# Designing a nanobody against a bacterial DUF3850 protein

The target was a bacterial DUF3850 domain-containing protein: MARHELKILPQYFDAQLSGAKPFEVRCFDRDYQVGDEILLREIHPPYNVARPGAYTGRTILLIITYLLSGHDFEGIATGYVVLGTKFIAEAVSPNETKN

The starting binder was a nanobody of 119 residues: EVQLVESGGGVVQPGGSLRLSCAASGSTFSVILSAWYRQAPGKQRELVALILYNGRTHSADSVKGRFTISRVNAKDTVYLQMNSLRPEDTALYYCYMMFARGLGSREYWGQGTLVTVSS

Predicted structure:
């Protein structure tokens, strides 16, 4: 089982944190599997004048609980996957999620 | 069918210690997450501590430094070491495990073991 680092914009970070968005839609460019960890790293939007695209320091650790891919389900575009997720922890330091 | 069997609850004085244990019985494979939750009367069930398949842990702020979750025997048994117990730790403690299952997962809960902290 692996850990995947993914970038996320603040609006979607907040939705994951609140539980309103217990899923991720991503390009299936990695070998995602149930039980893998996702470390979501929040970034500033590219139009932020001070720090475009920079990490904010906020992170969420998730576990993948379900996979629904475009290869398995007609309603999902080929090459994309919907990852069902369970929230594990919010951290402002990667050390808590690593150790 | 997976069943979780908790033990180790009881009555203890403030400042005391208890060790809860939870064993999965039946065919248990691919445990991805084990945890302890608790529920005090009139309150919502809350996460106490969790341990991932890779051994990483997370604990609620209210128990950090006092409670430690650990795992042995190929992820079939999980423990909660509870030190420096306080009256507010009084609750039913539930074992939780999540298992990988095909393209999805399954969650299992224990029946609960009571911890009472009082003088």
């Amino acid at each position: 089982m692996a850990r995947h680092e993914l970038k996320i914009l603040p609006q979607y970070f907040d939705a994951q944190l609140s539980g309103a968005k217990p899923f991720e839609v991503r390009c299936f460019d990695r070998d995602y599997q149930v039980g893998d960890e996702i470390l979501l790293r929040e970034i500033h939007p590219p139009y932020n004048v001070a720090r475009p695209g920079a990490y904010t320091g906020r992170t969420i650790l998730l576990i993948i609980t379900y996979l629904l891919s475009g290869h398995d389900f007609e309603g999902i575009a080929t090459g994309y996957v919907v990852l069902g997720t369970k929230f594990i922890a919010e951290a402002v330091s990667p050390n808590e999620t690593k150790n | 069918e997976v069943q979780l069997v908790e033990s180790g609850g009881g009555v203890v004085q403030p400042g005391g210690s208890l060790r809860l244990s939870c064993a999965a019985s039946g065919s248990t494979f691919s445990v991805i997450l084990s945890a302890w939750y608790r529920q005090a009367p009139g309150k919502q069930r809350e996460l106490v501590a969790l341990i991932l398949y890779n051994g990483r842990t997370h604990s609620a702020d209210s128990v950090k430094g006092r409670f430690t979750i650990s795992r042995v025997n190929a992820k079939d048994t999980v423990y909660l070491q509870m030190n420096s117990l306080r009256p507010e730790d009084t609750a039913l403690y539930y074992c939780y495990m999540m298992f990988a299952r095909g393209l999805g997962s399954r969650e299992y809960w224990g029946q609960g073991t009571l911890v009472t902290v009082s003088s």

The site consisted mainly of target strands, carrying Glu37, Leu61, Ile63 to Leu67, Lys86, Ile88 and Ala89, bordered by loop residues Met1, Val34 and Asp72. The nanobody's three binding loops all reached it: CDR1 at Met1, Gly35 and Lys86, CDR2 around Glu37 and Ile88, and CDR3 along Thr65 and Leu67. Numbering ran sequentially along each chain, without an antibody scheme.

No binder was made or tested; all structures and binding effects were computed. Each round mutated the working design, the best binder so far, and was compared with it.

## CDR2 near target Met1 and Glu37, and CDR3 near Leu67

Round 1 introduced Y53S and R56V, which left predicted affinity about the same. Binder Tyr53 had packed against target Met1 and hydrogen-bonded to its backbone, while binder Arg56 had formed a salt bridge with target Glu37. Serine and valine only grazed those partners. Arg56 had also lain near the target's positively charged Arg3, so repulsion may have offset its salt bridge. The starting design stayed in place.

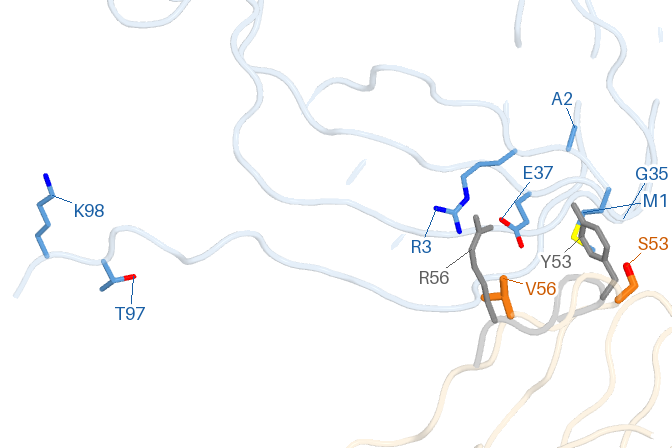
R56V and Y53S near target Met1, Arg3 and Glu37, with old side chains gray, new ones orange and target residues blue. The close-ups each come from a single predicted structure, whose polar contacts are dashed; the text counts only contacts that most of the models share.

Round 2 combined Y53S, R56I and L103R, and the set was predicted to be harmless but no help. Binder positions 53 and 56 again gave up most of their contact. In CDR3, Arg103 kept the backbone hydrogen bond that leucine had made with target Leu67 and added a salt bridge to target Asp72. That charge pair brought no evident net gain here, and nothing was kept.

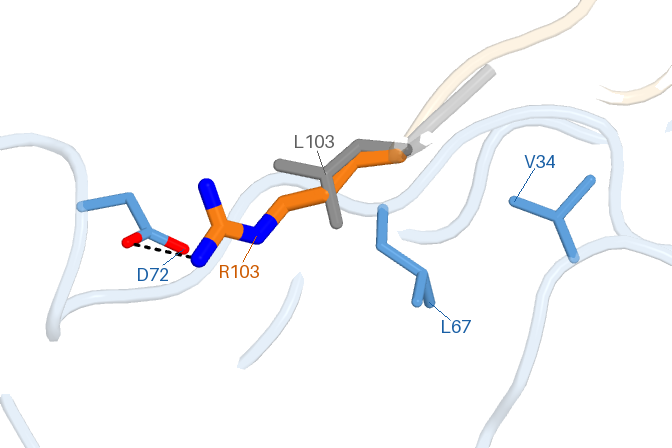
L103R beside target Val34, Leu67 and Asp72.

With L52N and R101K in round 3, the binder was about as likely to bind, by the model. Binder Leu52 had packed against target Glu37 and Ile63; asparagine, similar in size but polar, hydrogen-bonded to Glu37 instead. Binder Tyr53 also gained a hydrogen bond to target Asp36, so polar contacts may have compensated for lost packing. Position 101 had no stable target contact with either side chain. Neither mutation was adopted.

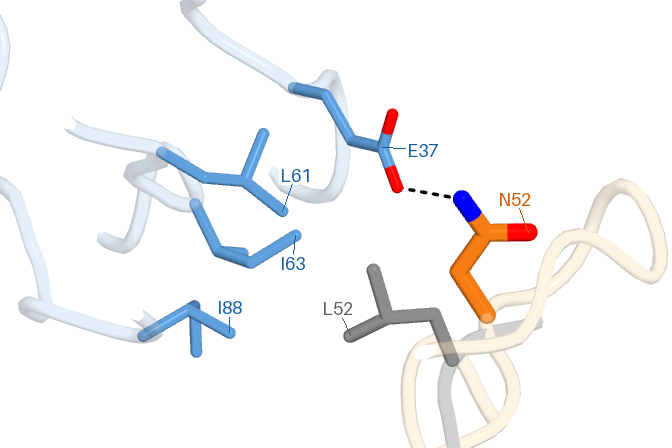
L52N among target Glu37, Leu61, Ile63 and Ile88.

Round 4 tried L33Y, R56L and L103F, a combination expected to reduce affinity. The original binder residues had engaged target Lys86, Glu37 and Leu67, respectively. The model could not place the variant reliably, so it was unclear whether the new aromatic rings or the change at 56 mattered most. It was discarded.

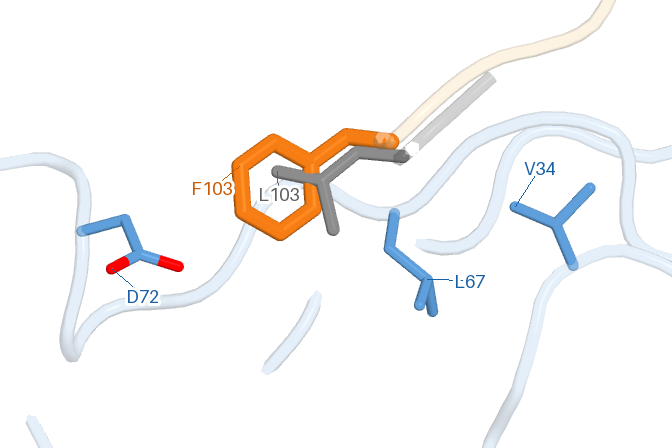
L103F with target Val34, Leu67 and Asp72.

Round 5 paired Y53V with L103E and was predicted to bind more weakly. Its position on the target was also uncertain. Valine lacked the hydroxyl and reach of binder Tyr53, and glutamate at 103 might have been repelled by target Asp72, but neither idea could be confirmed. Both mutations were dropped.

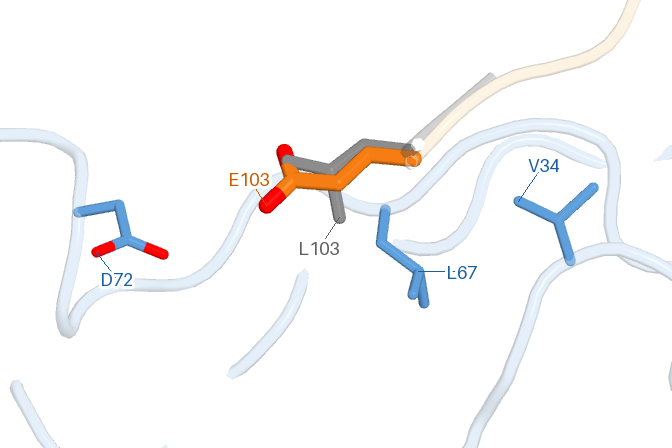
L103E with target Val34, Leu67 and Asp72.

In round 6, Y53S and N54S were predicted to be helpful. Binder Ser53 only brushed target Met1 and Gly35, while Ser54 preserved asparagine's hydrogen bond to target Glu37 with a shorter side chain. Binder Ser105 also gained packing against target Thr65. The smaller CDR2 tip may have let the nanobody settle more closely, although Ser53 had brought no gain in earlier combinations. This variant became the working design.

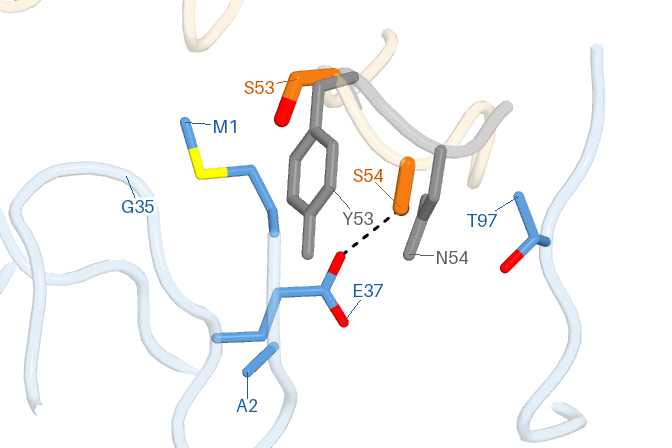
Y53S and N54S near target Met1, Gly35 and Glu37.

## The strand face around target Ile63, Lys86 and Ile88

Round 7 brought L52R, Y96H and E107S, which made the binder far less likely to bind, by the model. Binder Leu52 had rested on target Glu37 and Ile88, Tyr96 had packed against target Lys86, and Glu107 had skimmed that lysine. No dependable pose emerged. A long, charged arginine may have suited the largely nonpolar surroundings of position 52 poorly, but any of the mutations could have contributed. None was retained.

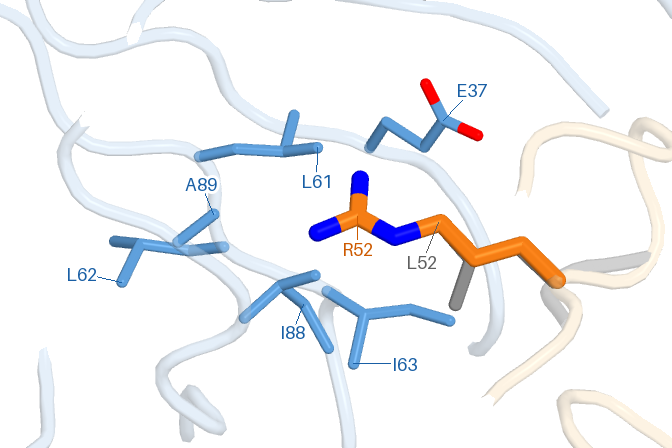
L52R laid onto the earlier design's pose, near target Glu37, Ile63 and Ile88.

The round 8 pair, L52F and Y96R, was expected to reduce affinity sharply. Again the complex could not be modelled with confidence. Phenylalanine may have been too bulky for the space held by binder Leu52, and arginine at 96 would have brought positive charge toward target Lys86. The working design was unchanged.

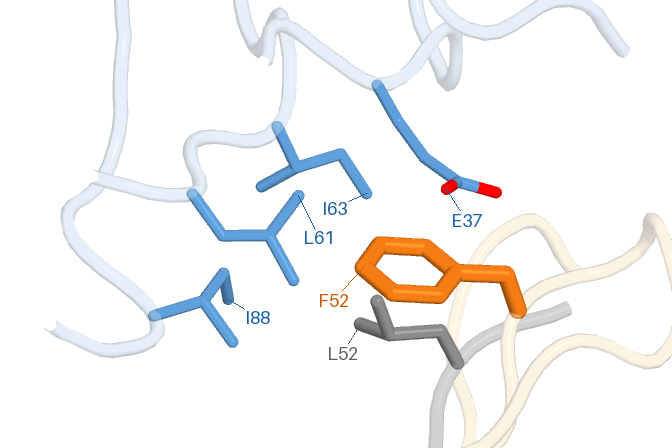
L52F among target Glu37, Leu61, Ile63 and Ile88.

## The flanks, from target Met1 and Arg3 to Asp72

Round 9 applied R56V and L103R, and the variant was predicted to bind more tightly. Binder Val56 lay lightly against target Arg3, Glu37 and Leu61, giving up the salt bridge but also the like-charge pairing. Binder Arg103 retained the backbone bond to target Leu67, packed against that residue and formed a salt bridge with Asp72. Positive charge had thus moved to a site where it plausibly fitted better. Similar mutations had been neutral in round 2, so the benefit seemed to depend on context, perhaps on Ser54. Both were carried forward.

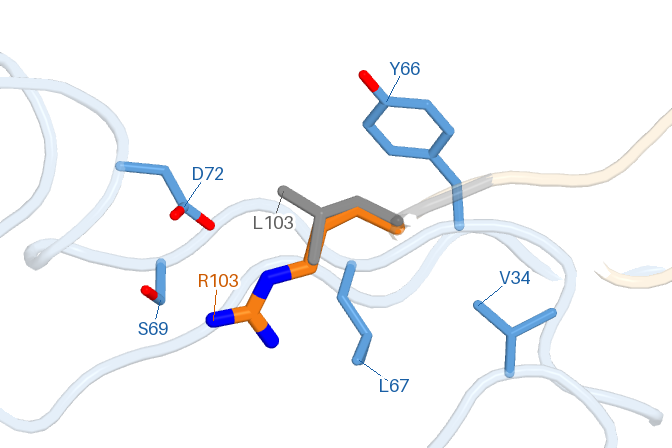
L103R beside target Tyr66, Leu67 and Asp72.

Round 10 made S54F and H58A, which were predicted to be very harmful. Binder Phe54 packed on target Met1 but could not hydrogen-bond to Glu37 as serine had. Binder Ala58 lost histidine's packing on target Ala89 and only just reached Ile88. New packing at the edge apparently could not make up for these losses, and the pair was rejected.

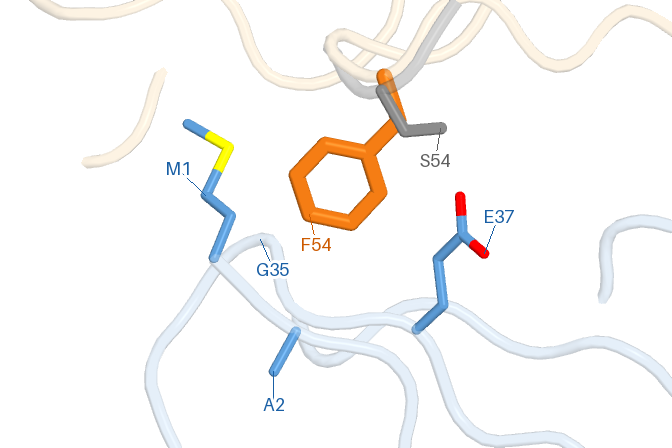
S54F near target Met1, Gly35 and Glu37.

Weaker binding was predicted for S53L and A100W in round 11. Binder Leu53 packed on target Met1 and Trp100 on target Val34, where the smaller residues had made only glancing contact. The added contacts did not explain the decline, and neither mutation was kept.

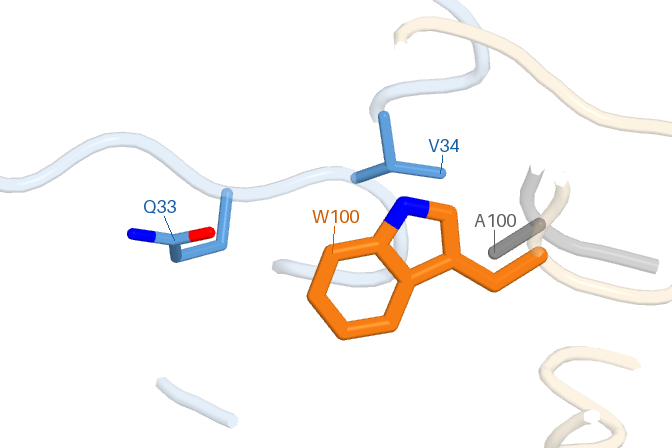
A100W beside target Gln33 and Val34.

Round 12 tested S54R with E107Y, and the binder was predicted to bind far more weakly. Binder Ser54 had hydrogen-bonded to target Glu37, and Glu107 had lain at the fringe of target Lys86. The variant had no trustworthy pose. Arginine could in principle have paired with Glu37, but may have been too long for this spot, and the tyrosine's role was unknown. The working design stood.

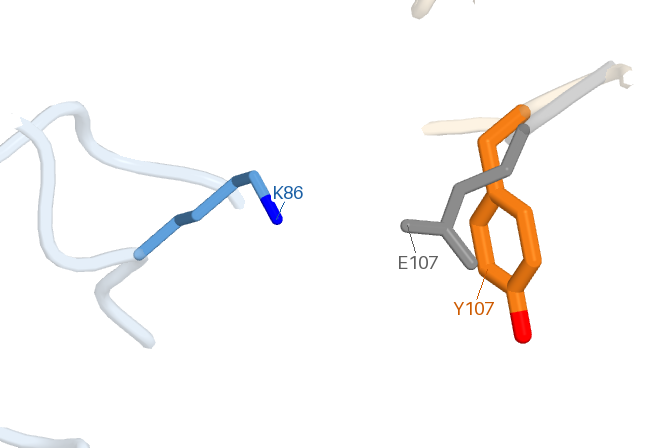
E107Y laid onto the earlier design's pose, near target Lys86.

## Target Glu37 and the neighboring nonpolar strands

In round 13, L52V and G104Q were expected to reduce affinity. Binder Val52 still packed on target Ile63 and Ile88 but no longer on Glu37. Binder Gln104 packed against target Tyr66, which glycine had only grazed. The shorter reach at 52, or lost glycine flexibility in CDR3, could have accounted for the decline. Both mutations were set aside.

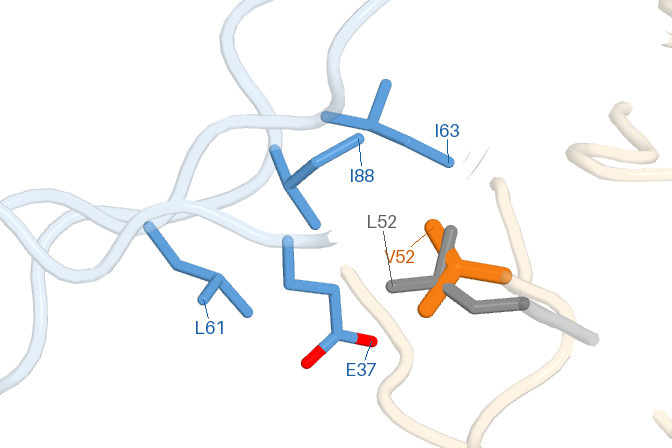
L52V among target Glu37, Leu61, Ile63 and Ile88.

S54H and Y96W, in round 14, left the binder much less likely to bind, by the model. Binder His54 kept the hydrogen bond to target Glu37, and Trp96 packed on target Lys86, which tyrosine had only skimmed in this design. Although some packing appeared elsewhere, binder Leu52 lost its packing on target Ile88, Met98 on Lys86, and Arg103 on Leu67. The larger rings may have shifted the whole interface, so preserving the hydrogen bond was evidently not enough. The variant was discarded.

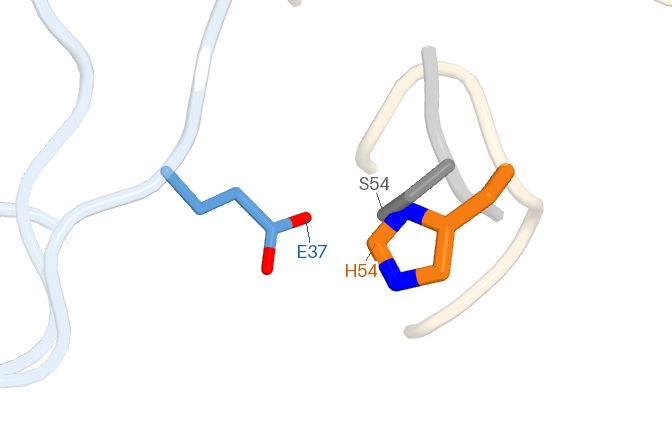
S54H beside target Glu37.

Round 15 combined V56T, H58V and R101K, with essentially no change in predicted affinity. Binder Thr56 made the same light contacts as the similarly shaped valine, Val58 packed on target Ala89 as histidine had, and Lys101 stayed without a steady partner. The unchanged contacts fitted the outcome, and the working design remained.

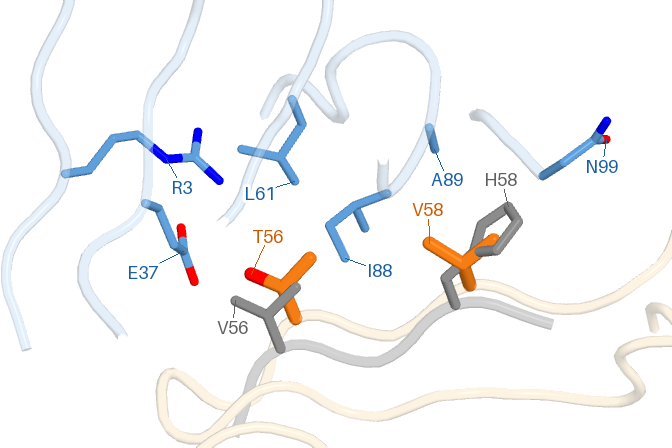
V56T and H58V near target Arg3, Glu37, Leu61 and Ala89.

For round 16, L52F with H58V was predicted to be strongly harmful. Binder Phe52 kept leucine's partners and added target Leu61, but Val58 moved its packing from target Ala89 to Ile88, and binder Met98 lost its packing on target Lys86. Since H58V had been tolerated in round 15, the likelier cause was the phenylalanine, perhaps wedging the surfaces out of alignment. Neither mutation advanced.

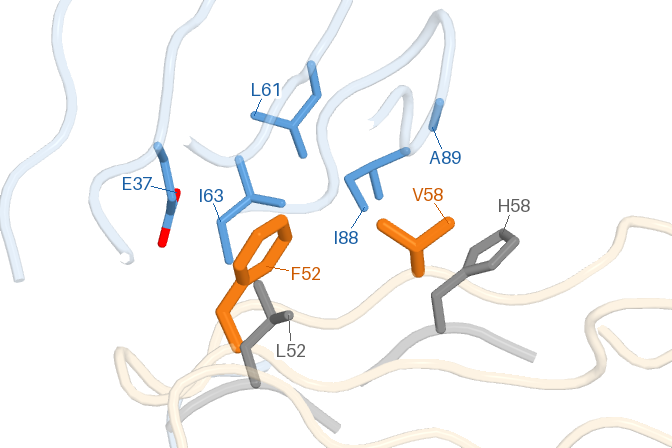
L52F and H58V near target Glu37, Leu61, Ile63, Ile88 and Ala89.

Round 17 introduced S30T, H58V and M98I, together expected to enhance affinity. Binder Thr30 came into faint contact with target Met1, which serine had not steadily reached. Val58 lay only lightly on target Ile88 and Ala89, and Ile98 kept methionine's packing on target Lys86 but not on Thr65. These contacts offered no clear explanation, though the less flexible, branched side chains may have steadied the binder. All three entered the working design.

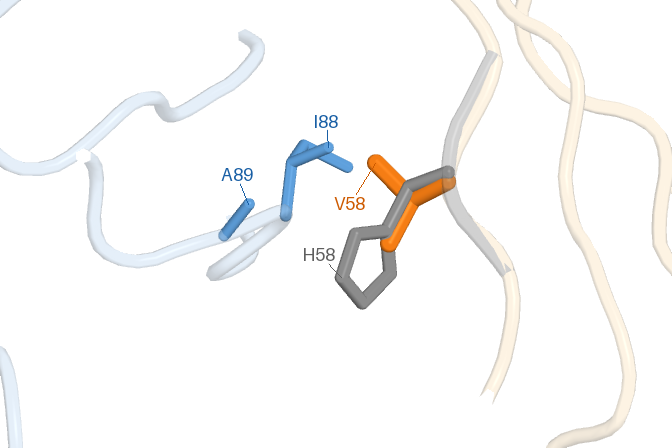
H58V beside target Ile88 and Ala89.

Round 18 made L50N, L52V and V56H, giving a binder predicted to bind more weakly. Polar binder Asn50 lost most of leucine's contact with target Ile88, and Val52 again lost packing on Glu37. Binder His56 gained packing on target Leu61, but this apparently did not compensate for the thinner coverage nearby. The mutations were not kept.

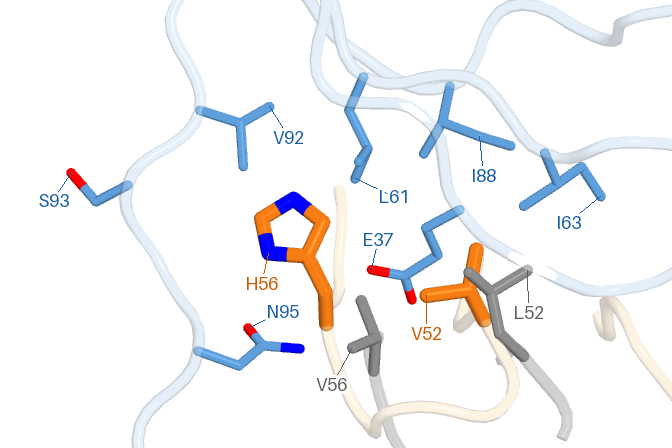
L52V and V56H near target Glu37, Leu61, Ile63 and Ile88.

## The whole interface

The best design came from round 17 and carried S30T, Y53S, N54S, R56V, H58V, M98I and L103R. It was predicted to bind far more tightly than the starting nanobody, with a confidently modelled interface.

Its sequence was: EVQLVESGGGVVQPGGSLRLSCAASGSTFTVILSAWYRQAPGKQRELVALILSSGVTVSADSVKGRFTISRVNAKDTVYLQMNSLRPEDTALYYCYMIFARGRGSREYWGQGTLVTVSS

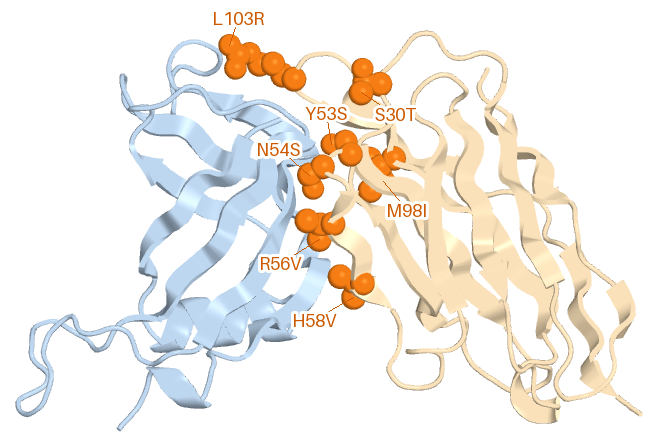
The final complex, with the target pale blue, the binder pale orange and the side chains that differ from the start as orange spheres.

The predictions favored medium-sized aliphatic side chains over the target's strands: binder Ile32, Leu33, Leu50, Leu52 and Ile98 together covered target Ile63, Ile88 and Lys86. Leucine suited position 52, and asparagine was tolerated there, whereas variants with valine, phenylalanine or arginine fared worse.

Near target Glu37, the model preferred a small hydrogen-bonding residue at binder 54, with serine at 53 and valine or threonine at 56. Along the target's Thr65 to Leu67 stretch, it favored backbone hydrogen bonds from binder positions 103 and 105, with Arg103 reaching target Asp72.

The predictions argued against bulky residues at binder 52 and 54, glutamate at 103 and replacement of Tyr96, although each had been tried only alongside other mutations. Extra bulk near target Met1 and Val34 also went unrewarded. Overall, they favored compact side chains and a well-placed charge over simply adding contact.